The starting design is a 122-residue nanobody, modelled against the strands and neighbouring loops of the head-to-tail stopper from Laroyevirus.

Target sequence: MIRVDFDVISSMVGPDIPPQRLPHAPRVGDEIELAASGDVFTVKTVTWMLPETIHDEAWVMVRLI

Starting design: QVQLVESGGGLVQAGASLRLSCAASGSGVDEDLALFGWYRQAPGKQRELVAAIVSSGTRGNYADSVKGRFTISRDRAKNMVYLQMNSLKPEDTAVYYCNFFDEDDYGSYESWGQGTQVTVSS

The predicted pose of the binder on its target:
């Protein structure tokens, strides 16, 4: 399981999406639907975040548009 | 740069329909993962998102106040973005702006049209 954080990018304030643990990182172009609102976002970028030490886990930042 | 020109605004009675058009041109307009949007601003209020659609997408996102009444769509062949507004209310009175947003390795790009006035009388 991989920690995935989300950031909605737009010209206005986007929804807060809590971090998820997923079996795989999303890919650029994937659609992410929010169950509560029915809003659909598209994965713009996927960035692997490497920690400062080998004792910490890498995680993924996903920017949604 | 992307240039945007809105049209289709006017004065209508409550309950009527209106279709806004946005002609988009320029470099970057065909990017798959760019965002087109409609915003509106009433006098004395902040500009608010009405609807947005990803350039390659088929589904739009909407403000709660317009869900079920407004539909955003994009015609990529014509480089047009539309806002179909049904069951108009006086509260929908505002200047409506077309917006383009994209982001690359060097930063964000944003363009706005000049706006088109929509006035809904009771």
């Amino acid at each position: 399981m991989i920690r995935v954080d989300f950031d909605v990018i737009s010209s206005m304030v986007g929804p807060d999406i809590p971090p998820q643990r997923l079996p795989h990182a999303p890919r650029v172009g994937d659609e992410i639907e929010l169950a509560a609102s029915g809003d659909v976002f598209t994965v713009k970028t996927v960035t692997w975040m490497l920690p400062e030490t080998i004792h910490d886990e890498a995680w993924v930042m996903v920017r949604l548009i | 740069q992307v240039q945007l020109v809105e049209s289709g605004g006017g004065l209508v009675q409550a309950g009527a329909s209106l279709r806004l058009s946005c002609a988009a041109s320029g470099s970057g307009v065909d990017e798959d993962l760019a965002l087109f949007g409609w915003y509106r601003q009433a006098p004395g209020k902040q500009r608010e998102l009405v609807a947005a659609i990803v350039s390659s997408g088929t589904r739009g996102n909407y403000a709660d106040s317009v869900k079920g009444r407004f539909t955003i769509s994009r015609d990529r062949a014509k480089n047009m973005v539309y806002l179909q507004m049904n069951s108009l209310k006086p509260e929908d009175t505002a200047v409506y702006y077309c917006n383009f947003f994209d982001e690359d390795d060097y930063g964000s790009y944003e363009s706005w049209g000049q706006g088109t006035q929509v006035t809904v009388s009771s």

All structures and outcomes here come from computational prediction, with no assay behind them. Numbering runs sequentially along each chain, without an antibody scheme.

The binder's CDR3 loop lays Phe101 against target Ile9, Ser10 and Ile65, while its Asp102 and Glu103 pair with target Lys44 and Arg63. CDR2 meets target Glu33, Asp39, Val40 and Ile65, CDR1 touches Lys44 and Ile65, and the framework reaches Ser11 and Met12. Every edit is made on the reference, the best binder so far, which is initially the starting design.

## Design 1

Arginine goes in place of Leu35, aspartate in place of Arg59 and aspartate in place of Phe101. Leu35 and Phe101 both touch target Ile65; Arg59 forms a salt bridge with target Glu33. The modelled interaction gets much weaker, with no reliable pose. Charges probably suit the nonpolar Ile65 poorly, and Asp59 may repel Glu33.

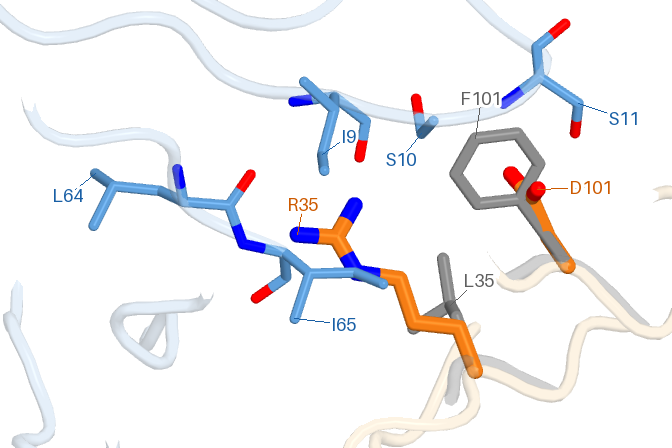
Asp101 and Arg35 are overlaid on the reference pose near target Ile9 and Ile65, with old side chains gray, new ones orange and target residues blue. In every panel, a dashed line is a polar contact in that particular model; a bond that most other predictions lack is treated as absent in the text.

## Design 2

This design has valine in place of Leu33, tyrosine in place of Arg59 and lysine in place of Asp102. Leu33 and Asp102 hold target Lys44, and Arg59 pairs with target Glu33. It scores far below the reference and cannot be placed confidently. Removing two salt bridges and setting a positive charge beside Lys44 are plausible causes.

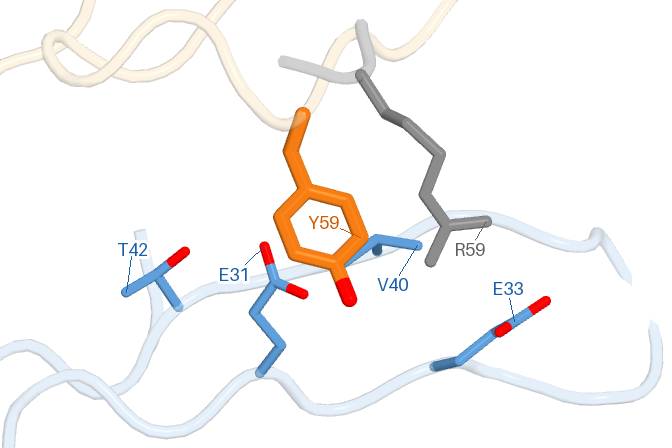
Tyr59 is overlaid on the reference pose near target Glu31, Glu33 and Val40.

## Design 3

Isoleucine stands in place of Arg59, and glutamine in place of both Phe101 and Glu103. The old residues contact target Glu33, Ile65 and Arg63, respectively. The result is a far poorer predicted binder with uncertain contacts, perhaps because charge pairing and aromatic packing are given up together.

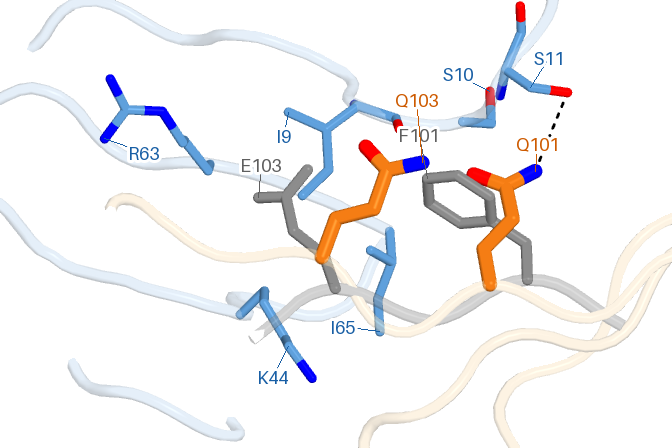
Gln101 and Gln103 appear with target Ile9, Lys44, Arg63 and Ile65.

## Design 4

The edits are isoleucine in place of Ala34, glutamine in place of Val54 and lysine in place of Arg59. Ala34 grazes target Lys44 and Ile65, Val54 rests on Ile65, and Arg59 meets target Glu33 and Val40. Predicted affinity falls sharply, and no clear pose emerges. Lysine keeps the charge, so arginine's shape may matter, though either accompanying edit could be responsible.

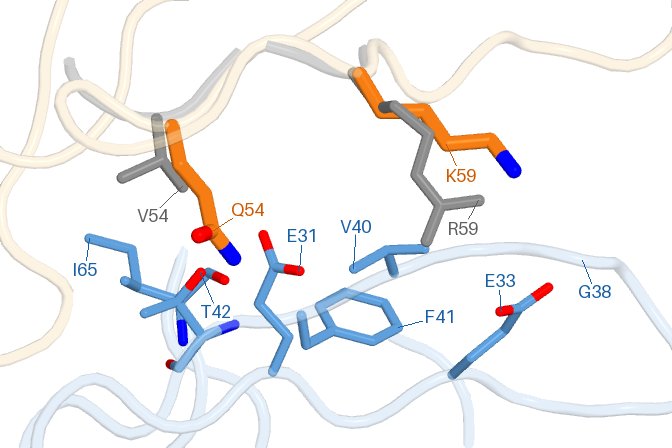
Lys59 and Gln54 are superimposed on the reference pose beside target Glu33, Val40 and Ile65.

## Design 5

Here valine is in place of Ala34, leucine in place of Phe101 and aspartate in place of Glu103. Ala34 brushes target Ile65, Phe101 covers target Ile9, Ser10 and Ile65, and Glu103 pairs with target Arg63. These conservative edits are expected to reduce affinity greatly. The pose is unresolved, but leucine may fail to span the surface that the flat ring covers.

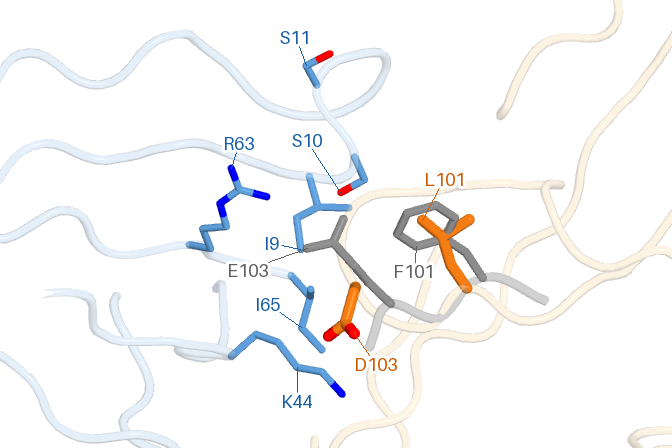
Asp103 and Leu101 are shown with target Ile9, Arg63 and Ile65.

## Design 6

Leucine in place of Phe101 and aspartate in place of Glu103, both at contacts with target Ile9, now accompany serine in place of binder Glu31, which has no steady partner. The design scores far below the reference, without a dependable pose. Val34 is therefore unnecessary for such a loss, and suspicion falls on one or both shared edits.

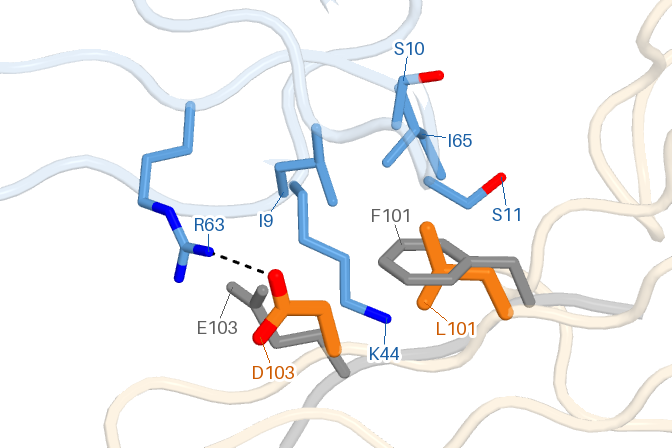
Asp103 and Leu101 are drawn with target Ile9, Ser10, Arg63 and Ile65.

## Design 7

Alanine goes in place of Leu35, leucine in place of Phe101 and glutamate in place of Tyr109. The first two positions touch target Ile65; Tyr109 makes no lasting contact. The modelled interaction becomes far weaker and its geometry uncertain. Shrinking two hydrophobic side chains probably leaves Ile65 poorly covered.

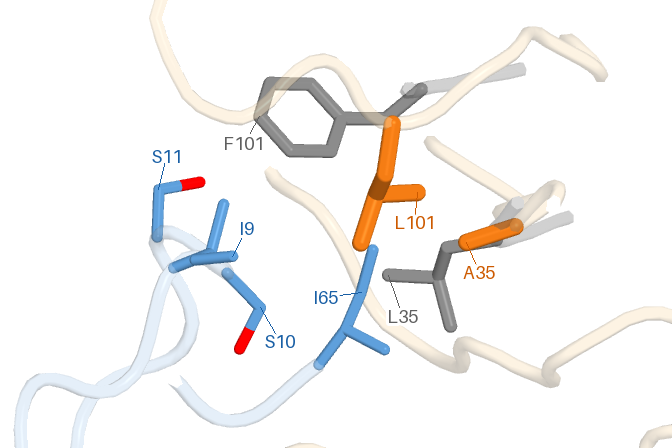
Leu101 and Ala35 appear with target Ile9, Ser10 and Ile65.

## Design 8

This design carries arginine in place of Leu35, isoleucine in place of Asn61 and threonine in place of Asn99. Leu35 touches target Ile65, Asn61 hydrogen-bonds to the backbone of target Val40, and Asn99 skims target Ser11. It is a much poorer predicted binder, with no settled pose. Isoleucine's side chain cannot supply that hydrogen bond, and arginine may fit badly against Ile65.

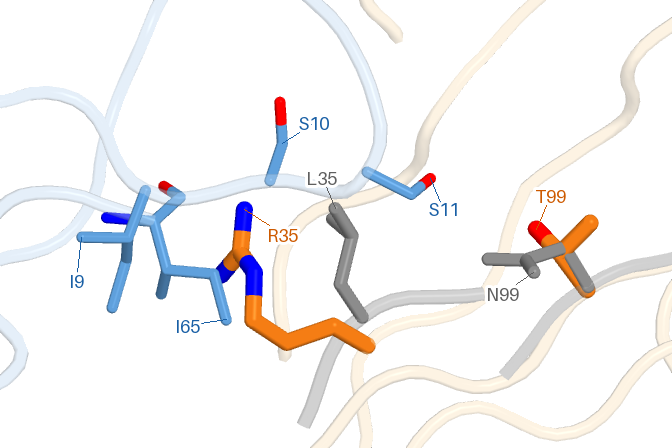
Arg35 and Thr99 are overlaid on the reference pose near target Ser11 and Ile65.

## Design 9

Aspartate in place of Ser56 and proline in place of Asp105 join leucine in place of Phe101. Only Phe101 has steady contacts, with target Ile9, Ser10 and Ile65. Expected affinity drops steeply, and the placement is unreliable. This strengthens the case for phenylalanine, although proline could also distort CDR3.

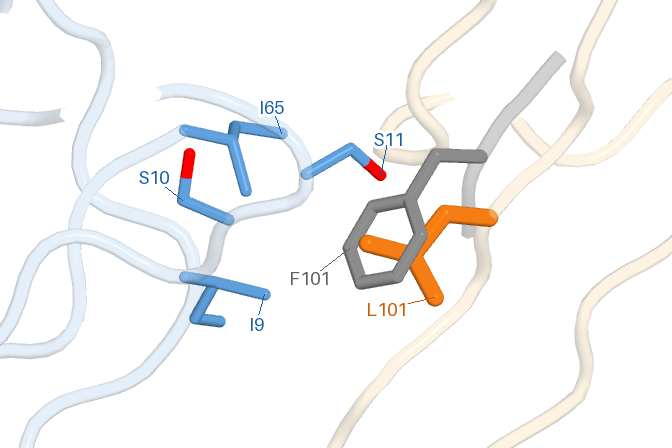
Leu101 is shown with target Ile9, Ser10, Ser11 and Ile65.

## Design 10

The edits put tyrosine in place of Ala34, leucine in place of Val54 and histidine in place of Arg59. Ala34 and Val54 border target Ile65, while Arg59 pairs with target Glu33. The design scores far below the reference, leaving its contacts undefined. Histidine, shorter and mostly neutral, probably loses the salt bridge, and the other edits may add crowding.

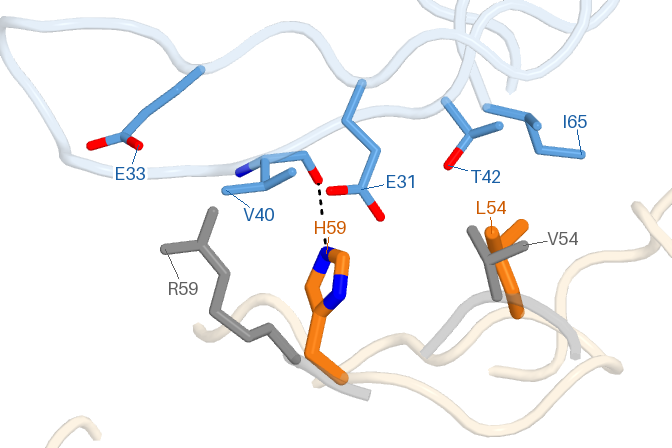
His59 and Leu54 appear with target Glu33, Val40 and Ile65.

## Design 11

Phenylalanine is in place of Leu35, leucine in place of Asn61 and serine in place of Glu110. Leu35 lies against target Ile65; Asn61 and Glu110 hydrogen-bond to target Val40 and Ser11. The modelled interaction weakens greatly, with no trustworthy pose. Extra bulk at position 35 or loss of the Asn61 amide could explain it.

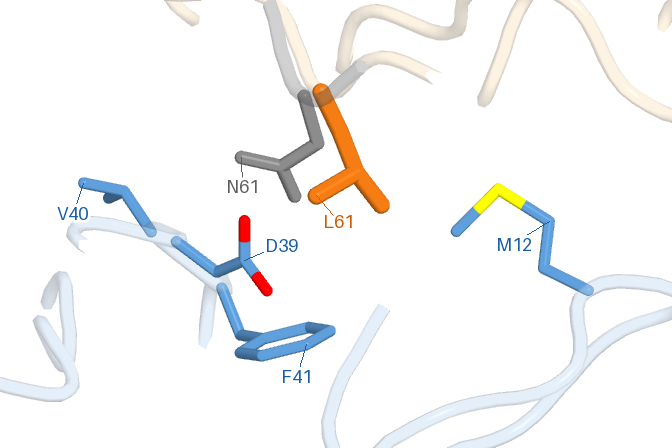
Leu61 is drawn with target Met12, Asp39, Val40 and Phe41.

## Design 12

Glutamine goes in place of Leu33, lysine in place of Asn61 and valine in place of Glu103. The old residues engage target Lys44, Val40 and Arg63, respectively. A far poorer predicted binder results, and its position is uncertain. Valine cannot pair with Arg63, and lysine probably cannot reproduce asparagine's short reach to the target backbone.

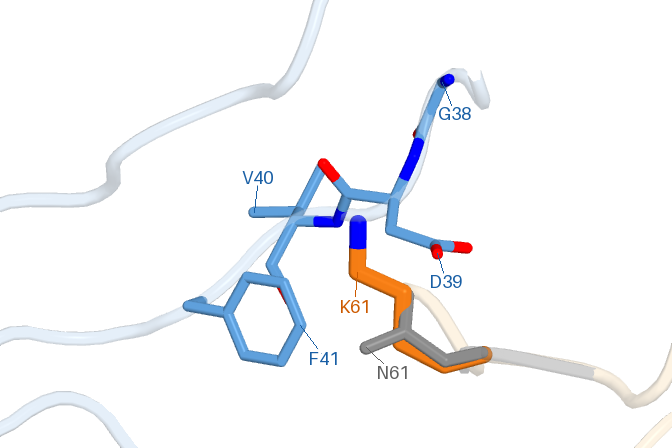
Lys61 is superimposed on the reference pose beside target Asp39 and Val40.

## Design 13

This design has phenylalanine in place of Leu33, tyrosine in place of Ala34 and leucine in place of Phe101. Leu33 and Ala34 lie by target Lys44, and Phe101 spans target Ile9 and Ile65. It scores far below the reference and finds no convincing pose. New rings in CDR1 apparently cannot make up for the one removed from CDR3, and may themselves clash.

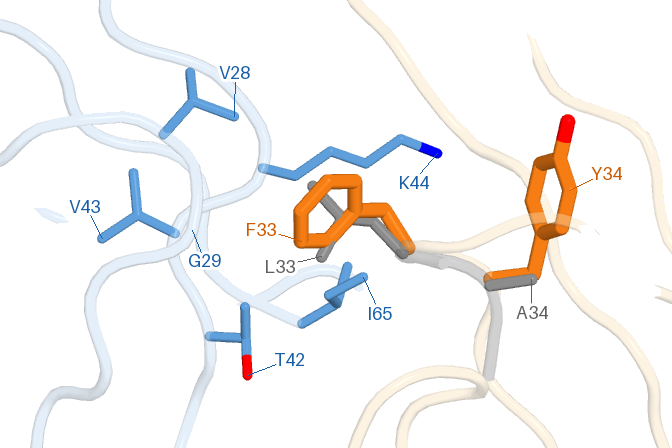
Phe33 and Tyr34 appear with target Thr42, Lys44 and Ile65.

## Design 14

Valine stands in place of Ala34, tyrosine in place of Asp105 and isoleucine in place of Glu110. Ala34 grazes target Lys44 and Ile65, Asp105 has no steady partner, and Glu110 hydrogen-bonds to target Ser11. The modelled interaction gets stronger, and all three edits pass into the new reference.

Val34 only brushes Ile65, while Tyr105 and Ile110 make no consistent contact. Elsewhere, binder Arg59 gains a hydrogen bond to the backbone of target Gly38. These contacts do not readily explain the gain, though shedding two negative charges might help against an acidic target.

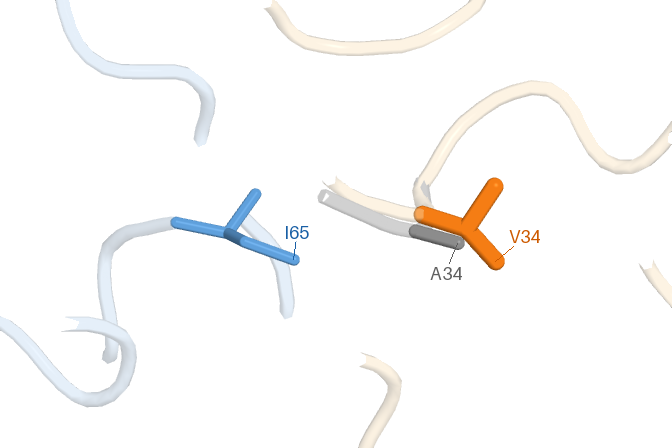
Val34 is shown with target Ile65.

## Design 15

The edits are isoleucine in place of Leu33, alanine in place of Gly57 and glutamine in place of Arg59. Leu33's backbone bonds to target Lys44, Gly57 skims target Glu31, and Arg59 contacts target Glu33, Gly38 and Val40. The combination is expected to reduce affinity sharply, and no firm pose remains. Neutral glutamine cannot keep the salt bridge, a likely contributor.

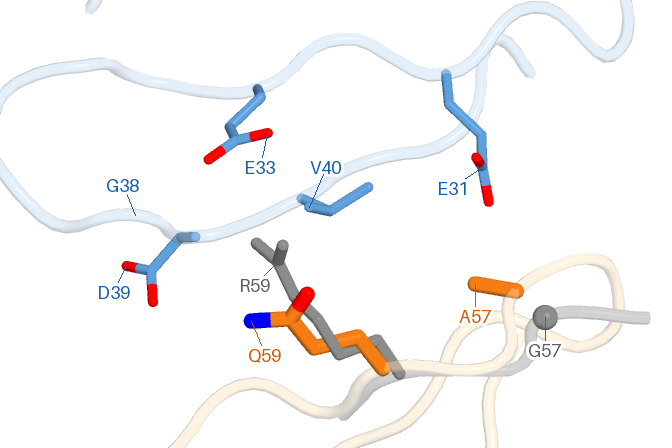
Gln59 and Ala57 are overlaid on the reference pose near target Glu31, Glu33 and Val40.

## Design 16

Here glycine is in place of Leu33, valine in place of Arg59 and aspartate in place of Glu103, altering partners of target Lys44, Glu33 and Arg63. The design scores far below the reference, with unresolved contacts. Valine lacks arginine's charge and length, which probably matters, and glycine may loosen CDR1.

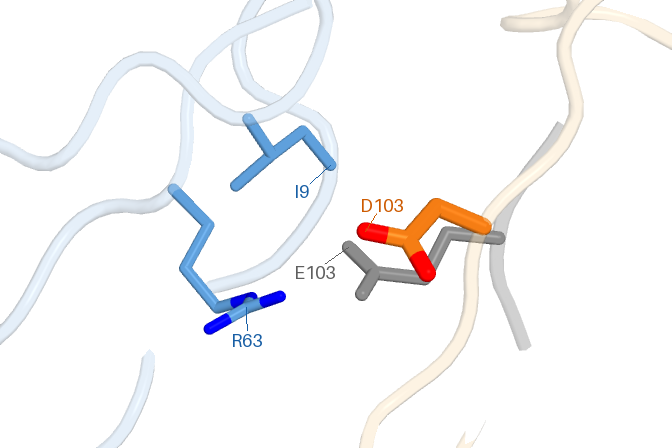
Asp103 is superimposed on the reference pose beside target Ile9 and Arg63.

## Design 17

Lysine goes in place of Gly57, glutamate in place of Thr58 and aspartate in place of Glu103. Gly57 lightly touches target Glu31, Thr58 has no stable contact, and Glu103 meets target Ile9, Lys44 and Arg63. This is a better predicted binder, and it becomes the reference with all three edits.

Lys57 lies against target Glu31 and Thr42 and hydrogen-bonds to the backbone of target Gly29. Binder Arg59 trades its bond to target Gly38 for a salt bridge with target Glu31. Glu58 finds no steady partner, and Asp103 keeps Ile9 and Arg63 but loses the backbone hydrogen bond to Lys44. The gain probably comes from the two basic side chains engaging this acidic strand, although no edit is tested alone. Asp103 is tolerated here, which points toward Leu101 as the liability in designs 5 and 6.

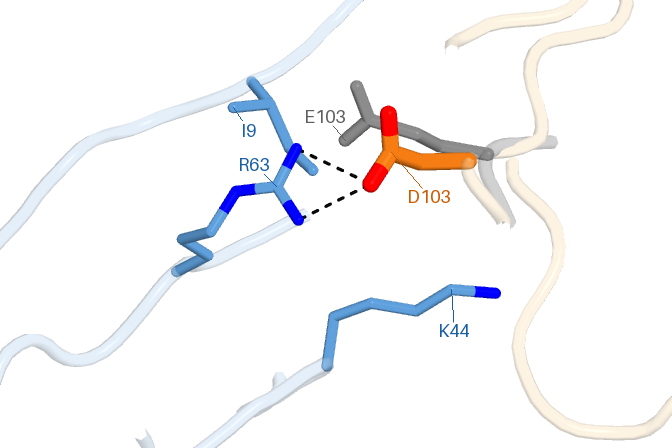
Asp103 is drawn with target Ile9, Lys44 and Arg63.

## Design 18

This design carries glutamate in place of Phe100, tyrosine in place of Phe101 and leucine in place of Ile110. In the current reference, Ile110 rests on target Ser11, Phe100 grazes it, and Phe101 covers target Ile9, Ser10 and Ile65. The modelled interaction gets much weaker, so the reference stands.

Tyr101 still touches Ile9 and hydrogen-bonds to its backbone, but leaves Ser10 and Ile65. Glu100 and Leu110 make no steady contact, and binder Lys57 and Asn61 lose their packing against target Thr42 and Asp39. The added hydroxyl may pull the ring out of position, or Glu100 may unsettle the base of CDR3.

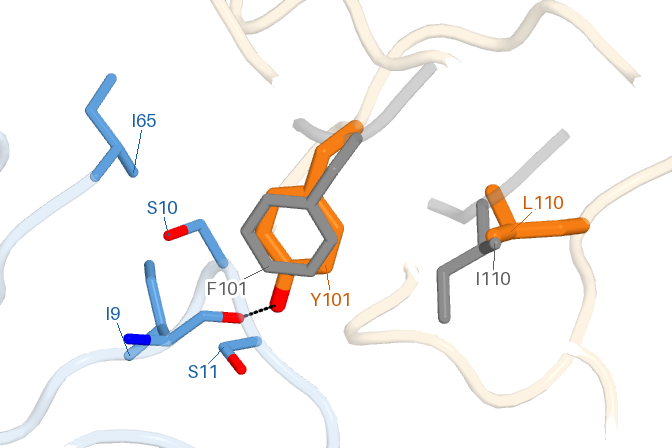
Tyr101 and Leu110 appear with target Ile9, Ser10, Ser11 and Ile65.

## What the predictions favor

The best overall is design 17: QVQLVESGGGLVQAGASLRLSCAASGSGVDEDLVLFGWYRQAPGKQRELVAAIVSSKERGNYADSVKGRFTISRDRAKNMVYLQMNSLKPEDTAVYYCNFFDDDYYGSYISWGQGTQVTVSS

It carries Val34, Lys57, Glu58, Asp103, Tyr105 and Ile110 and scores above the starting design, with a moderately confident predicted interface.

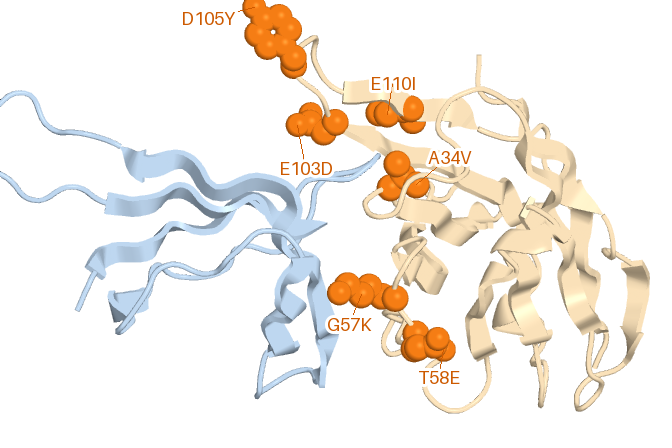
The whole final complex shows the target in pale blue, the binder in pale orange and side chains that differ from the start as orange spheres.

Because edits always come in groups, preferences at single positions are inferences. The predictions favor a hydrophobic centre, with binder Phe101 across target Ile9, Ser10 and Ile65, and Leu35 and Val54 retained nearby. On one side, they favor long basic side chains, Lys57 and Arg59, facing the strand that bears target Glu31 and Glu33. On the other, they favor acids: Asp102 for target Lys44, and aspartate or glutamate at 103 for target Arg63. Hydrogen bonds from binder Asn61 to the backbone of target Val40, and from the backbone of binder Leu33 to target Lys44, support this arrangement. Binder position 110 need not be polar, since isoleucine is accommodated beside target Ser11.

The models argue against replacing Arg59 or Phe101, even with similar residues. Every design that alters either fares much worse, as does every design that changes binder Leu33, Leu35, Val54 or Asn61, puts tyrosine at 34, or removes the negative charge at 102 or 103. Predicted gains come with keeping that core chemistry and editing its margins.